# Shaping a minibinder against an archaeal PadR protein

The binder covers a mostly helical surface of an archaeal transcription regulator PadR N-terminal domain-containing protein. A helix bearing small and aromatic residues runs through the site, bordered by loops and strands that carry charged side chains.

Target sequence: MVKNHLDLIILRLLKSKPRWGYEVNLEIRDRFKVYLSAGTLYPLLHSMEEKGYLQAVWEAEGGRGRKVYRITPRGEEFLTAGARAAEEFLRRIQYEAEIGPFQQKHV

Starting 66-residue minibinder: DEEEEYFYSYTVERYVSLLKEIAGDDLGEERFARILAEVAAAPSDEAAKRVLKRAFDRWYEEYILP

All structures and binding effects here come from computation rather than measurement. Each round modifies the running best, initially the starting design, and is compared with it. Target residues are labelled as such; all others belong to the binder.

## Around target P43 and H46

Round 1 tries Y10→W/R14→T. Y10 rests on target P43 and hydrogen-bonds to target H46, while R14 forms a salt bridge with target E50. The pair is predicted to weaken binding greatly. No reliable complex emerges, leaving the bulkier ring and the removed charge both under suspicion.

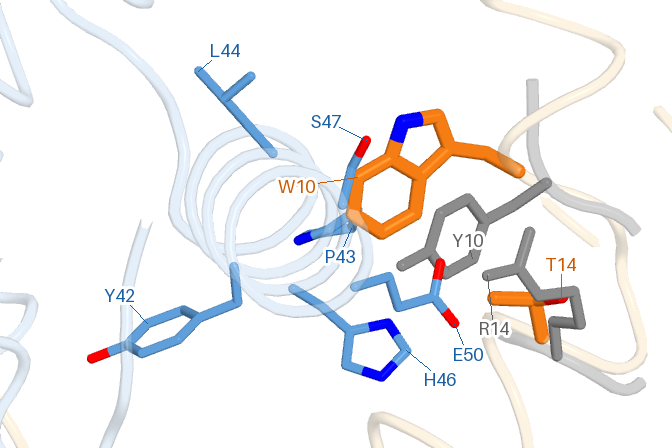
Y10→W/R14→T overlaid on the earlier pose, with old side chains gray, new ones orange and target residues, including P43, H46 and E50, blue. The close-ups each come from a single predicted structure, whose polar contacts are dashed; only those that persist from model to model count as bonds in the text.

Round 2 makes R14→T/L18→A/E21→D/K53→F. R14 and E21 pair with target E50 and K67 respectively, L18 lies against target Y42, P43 and H46, and K53 meets target S37 and G39. This set is predicted to boost binding greatly and becomes the running best. T14 grazes target H46, A18 fits against target P43 and H46, D21 keeps its salt bridge, and F53 covers target S37 and G39. E2 and E3 also gain contacts. Shorter side chains may let the binder settle closer, though no substitution can be credited alone.

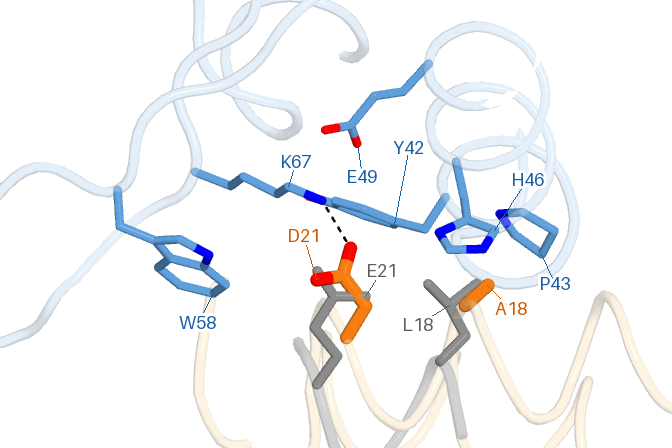
E21→D and L18→A beside target P43, H46 and K67.

Round 3 tests T14→L/D26→W, replacing a glancing contact with target H46 and a salt bridge to target R64. Binding is predicted to diminish sharply, and the binder cannot be placed with confidence. Added bulk or loss of the charge pair could be responsible.

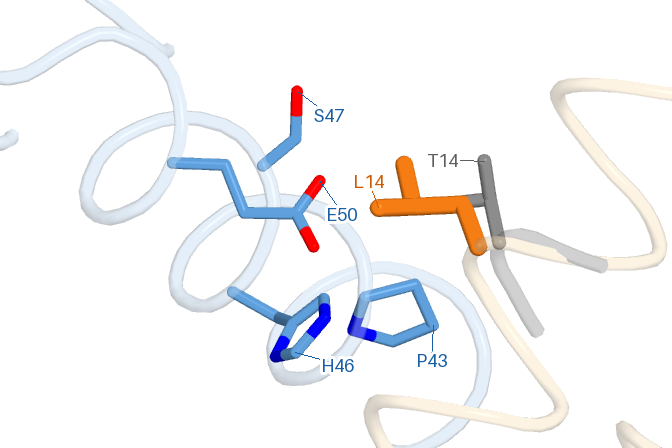
T14→L overlaid on the earlier pose near target H46, S47 and E50.

Round 4 introduces E2→L/I22→F. E2 hydrogen-bonds to the backbone of target L6, and I22 touches target Y42. Predicted binding is essentially unchanged, so the running best stays. L2 meets target V2 and L6, and F22 additionally reaches target H46, K67 and Y69. Hydrogen bonds lost at positions 2, 57 and 63 may offset the extra packing.

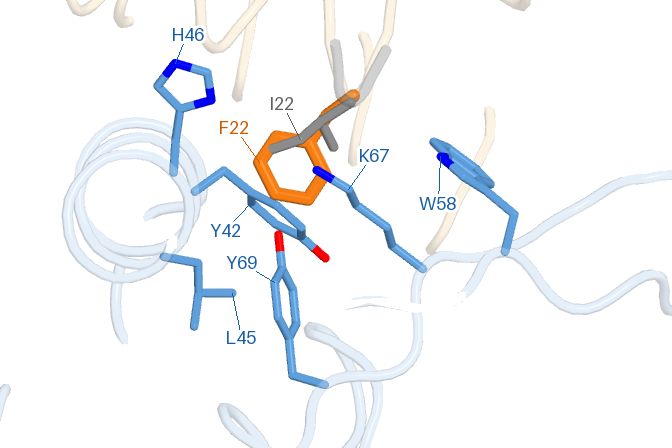
I22→F among target Y42, H46, K67 and Y69.

In round 5, Y10→L/A18→L alters a ring now lying on target L44 and S47 and a methyl group facing target P43 and H46. The change is predicted to weaken binding severely, with no dependable pose. The starting design accommodated L18, so the missing ring may matter, but the effects are not separated.

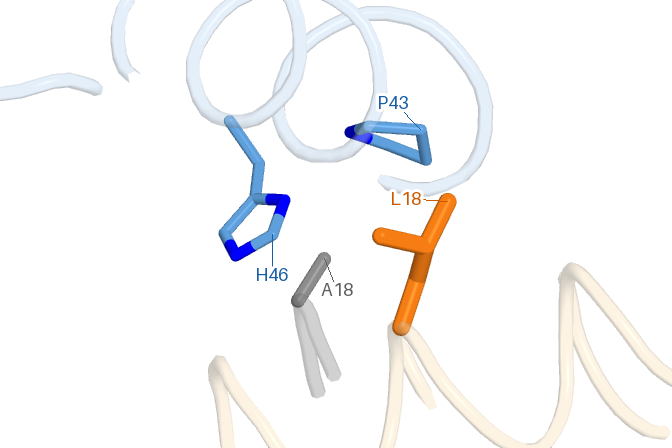
A18→L facing target P43 and H46.

## Around target Y22, A38 and Y42

Round 6 makes D26→F/Y60→N. D26 pairs with target R64, while Y60 nestles among target Y22, A38 and Y42 and hydrogen-bonds to target N25. Binding is predicted to weaken greatly. F26 finds no stable partner and N60 reaches only target A38, suggesting that neither replaces what was removed.

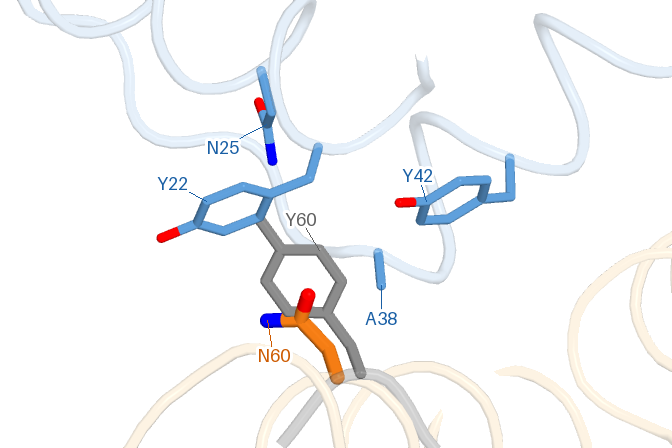
Y60→N near target Y22, N25, A38 and Y42.

Round 7 combines Y6→F/D21→A/F53→G/L65→V. Y6 hydrogen-bonds to target D7, D21 pairs with target K67, F53 covers target S37 and G39, and L65 touches target Y22. Together these are predicted to diminish binding drastically. No trustworthy complex results, perhaps because polar links and packing surface are stripped away at once.

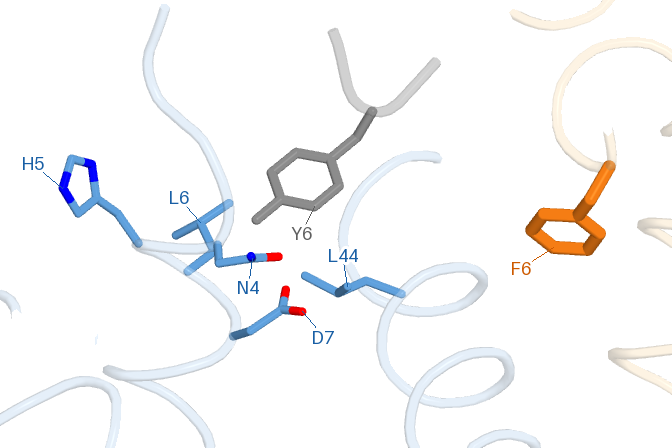
Y6→F overlaid on the earlier pose near target L6, D7 and L44.

Round 8, Y10→H/Y60→R, exchanges the tyrosine on target L44 and S47 and the one among target Y22, A38 and Y42. Predicted binding weakens steeply, and the binder's placement is uncertain. More polar side chains plausibly suit these largely nonpolar patches poorly.

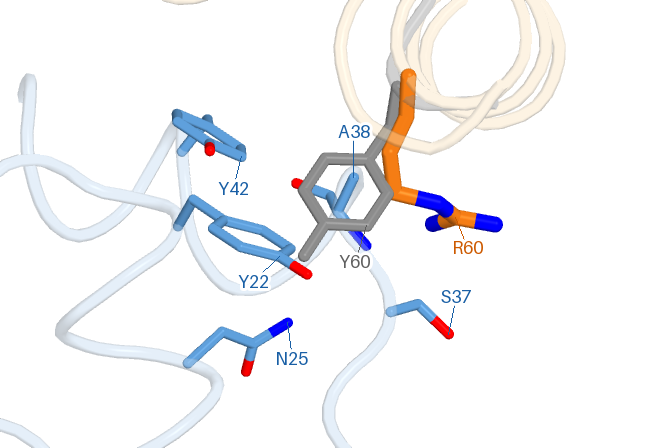
Y60→R overlaid on the earlier pose near target Y22, A38 and Y42.

Round 9 tries I22→V/F56→L. Both old residues touch target Y42, and F56 also covers target A38, G39 and P43. The pair is predicted to strengthen binding and is carried forward as the running best. V22 still meets target Y42, L56 releases it while keeping its other partners, and Y10 regains target P43. Less bulk may ease the fit around the target helix.

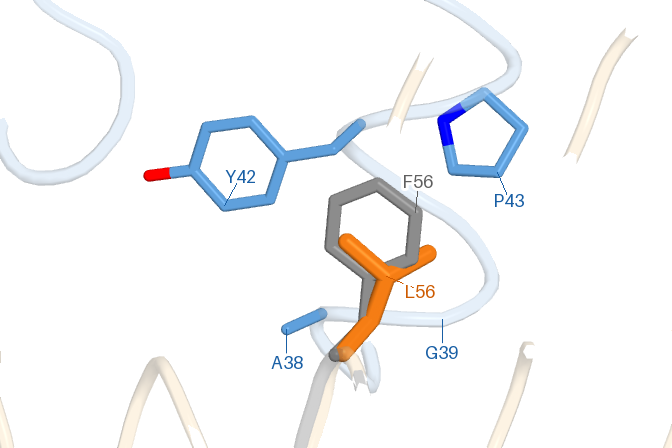
F56→L against target A38, G39, Y42 and P43.

Round 10 makes L56→F/P66→W, where L56 sits on target A38, G39 and P43, and P66 on target Y22. This is predicted to diminish binding. F56 recovers target Y42, but W66 makes no lasting contact, and E2, Y6 and D57 each lose a hydrogen bond. Renewed crowding or the lost proline contact could explain the decline.

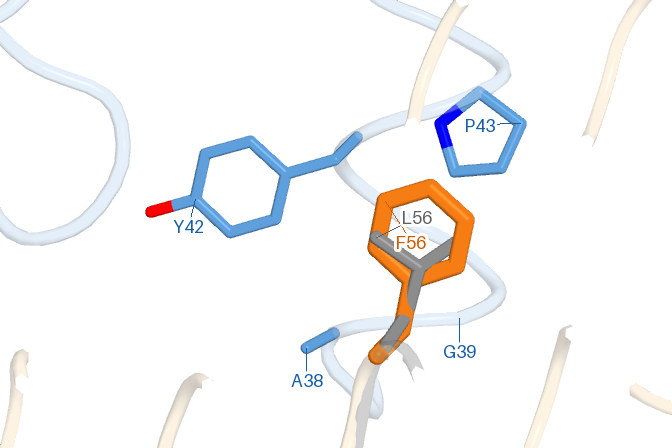
L56→F against target A38, G39, Y42 and P43.

## The binder's first and second helices

Round 11 introduces E3→Q/Y15→W. E3 contacts target L36 and T40; Y15 lies on target P43 and hydrogen-bonds to the backbone of target G39. Binding is predicted to weaken greatly. Q3 keeps its partners and adds target Y35, whereas W15 packs without the backbone bond, and Y6 loses a bond to target D7. Those missing bonds may be the cost.

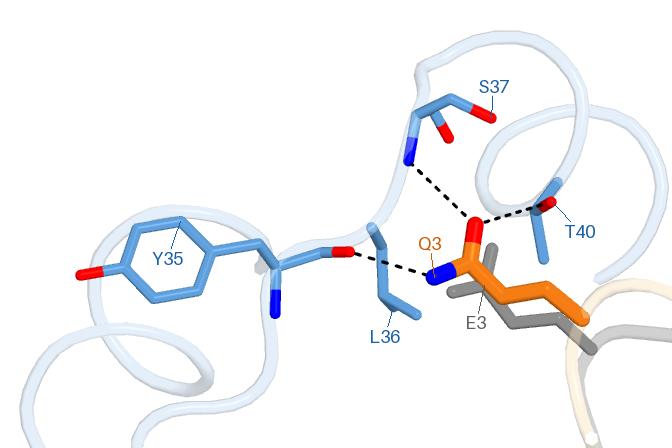
E3→Q beside target Y35, L36 and T40.

Round 12 tests Y6→L/Y15→F. Y6 engages target N4, L6, D7 and L44, and Y15 target G39 and P43. Predicted binding holds about level, and the running best is retained. The new leucine touches only target L44, and F15 only target P43. The contacts do not explain this tolerance, which cautions against blaming round 11 on lost hydrogen bonds alone.

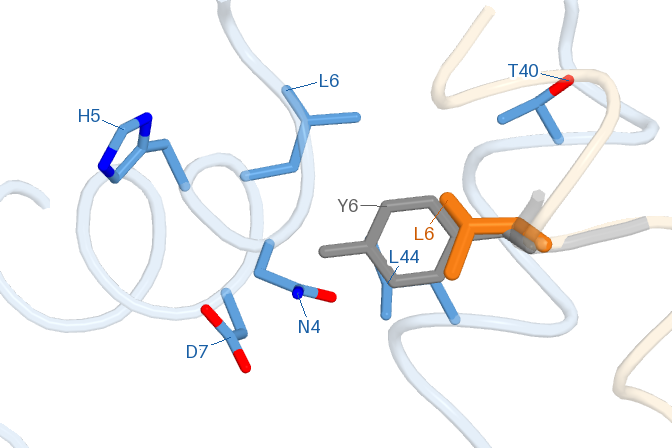
Y6→L near target N4, L6, D7 and L44.

In round 13, Y15→R/D21→Q replaces the ring on target P43 and an acid that pairs with target K67 but sits near the like-charged target E49. The substitutions are predicted to weaken binding. R15 only brushes target G39 and P43, while Q21 touches target H46 and hydrogen-bonds to target K67. Losing ring packing and a salt bridge probably outweighs any relief from repulsion.

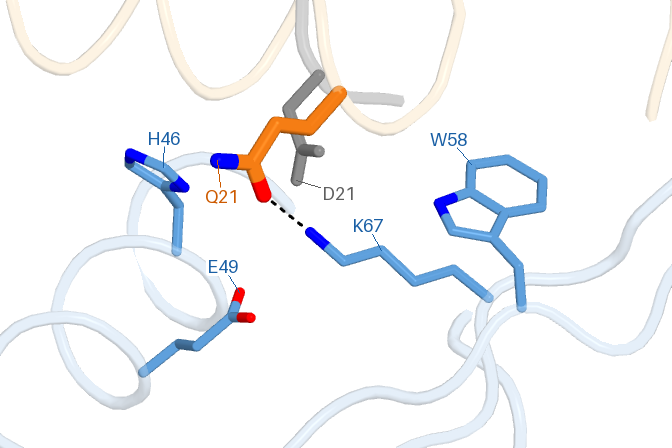
D21→Q among target H46, E49 and K67.

Round 14 makes Y15→N/D57→L. Both old side chains hydrogen-bond to the backbone of target G39, and D57 also to that of target A38. Binding is predicted to diminish sharply, with no credible pose. Leucine cannot satisfy exposed backbone groups and asparagine offers little packing surface, so both may contribute.

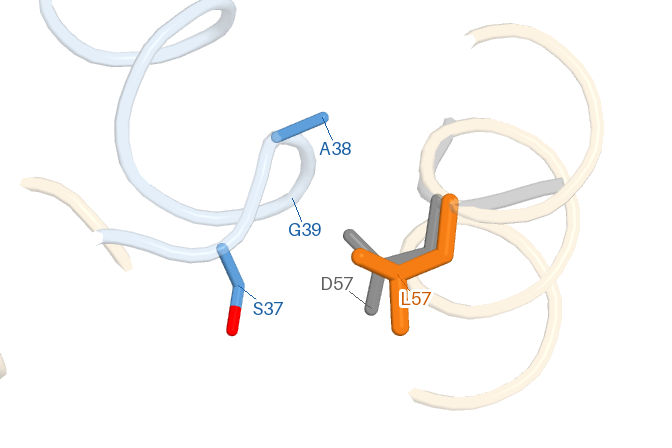
D57→L overlaid on the earlier pose near target S37, A38 and G39.

## The binder's amino end and fourth helix

Round 15 combines E3→Y/Y6→F/A18→I/L56→Y. E3 and Y6 hydrogen-bond to target T40 and D7 respectively, while A18 and L56 both touch target P43. The set is predicted to weaken binding severely. The binder shifts, with I18 and Y56 keeping their partners but Y3 and F6 holding none steadily. Extra bulk at the center may lever the first helix away.

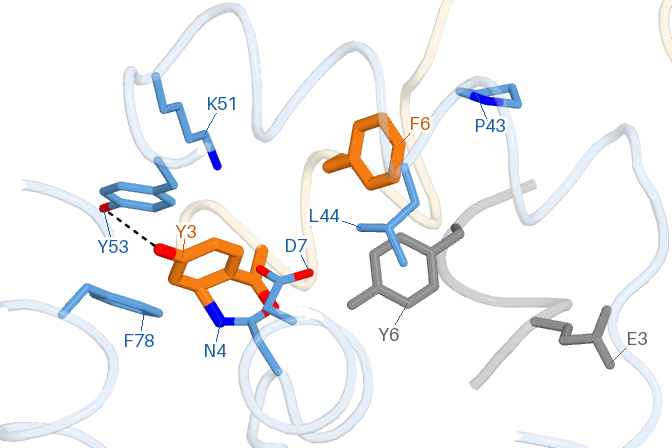
Y6→F and E3→Y, with the old binder overlaid on the new pose, near target N4, D7 and L44.

Round 16 tries E2→T/Y6→W/D21→H/L56→R. E2 and Y6 bond to the backbone along target H5 to D7, D21 pairs with target K67, and L56 covers target A38, G39 and P43. Predicted binding diminishes greatly, and no clear arrangement emerges. Placing arginine's charge on a nonpolar patch is one possible cause among several.

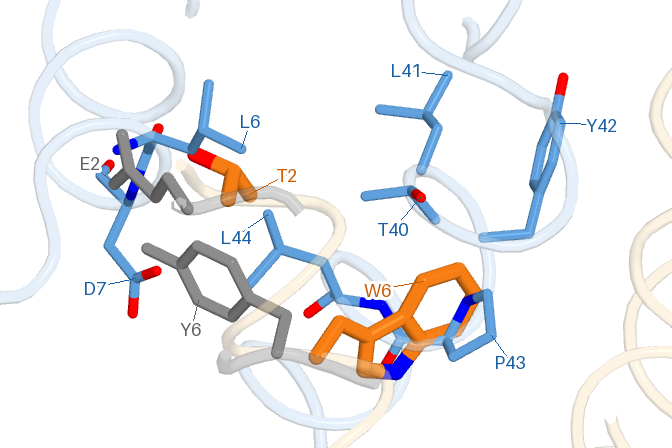
Y6→W and E2→T overlaid on the earlier pose near target L6, D7 and L44.

Round 17 makes E2→N/L56→S, changing the side chain bonded to the backbone of target H5 and L6 and the one covering target A38, G39 and P43. This is predicted to weaken binding. N2 has no consistent partner and S56 retains only target A38, so both seem too short for their sites.

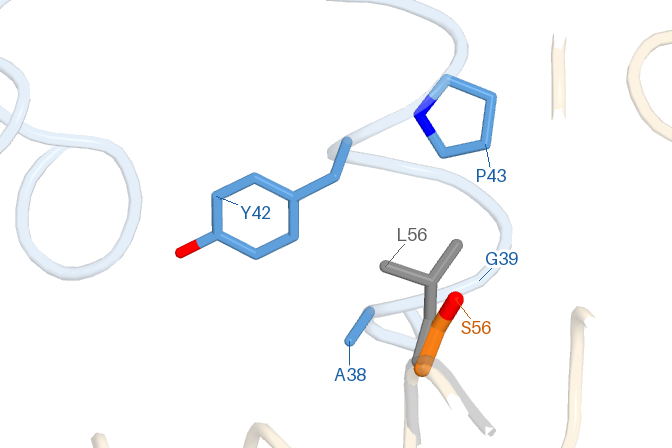
L56→S beside target A38, G39 and P43.

Round 18 introduces V22→Y/F53→Y. V22 touches target Y42, and F53 lies over target S37 and G39. Binding is predicted to diminish. Yet the binder's Y22 gains hydrogen bonds to target H46 and Y69, and Y53 to target S37 and T40. Y10 leaves target P43, hinting at a poorer fit, but the contacts give no clear explanation.

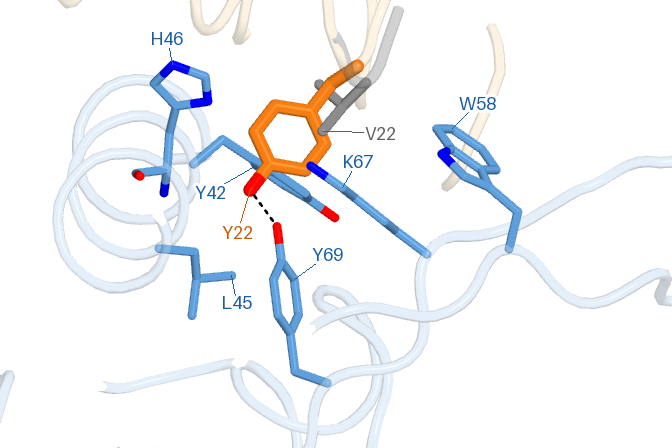
V22→Y among target Y42, H46, K67 and Y69.

## What this surface asks of a binder

The best design overall comes from round 9. It carries R14→T/L18→A/E21→D/I22→V/K53→F/F56→L, which together are predicted to strengthen binding greatly over the start.

Final sequence: DEEEEYFYSYTVETYVSALKDVAGDDLGEERFARILAEVAAAPSDEAAKRVLFRALDRWYEEYILP

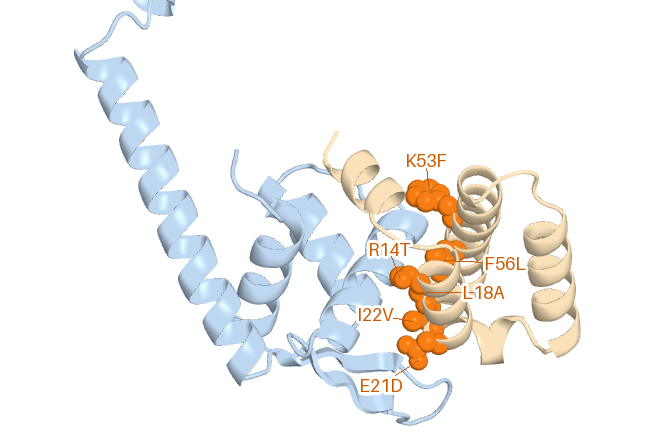
The final complex, with the target pale blue, the binder pale orange and side chains that differ from the start as orange spheres.

The predictions favor a close, uncrowded fit along the target helix from A38 to S47. That means compact side chains at binder positions 14, 18 and 22, leucine at 56, phenylalanine at 53, and tyrosines at 10 and 60. Position 15 appears to suit tyrosine or phenylalanine. Around this core, the favored design keeps D21 and D26 opposite target K67 and R64, and D57 against the backbone of target A38 and G39. E2, E3 and Y6 extend the interface, although variants with leucine at 2 or 6 are tolerated.

The predictions discourage enlarging positions 14 and 18, replacing the central packing residues with charged or small polar ones, and removing the acids at 21, 26 and 57. Extra contacts alone do not ensure stronger predicted binding. Because every round changes several residues, these preferences are inferences from combinations.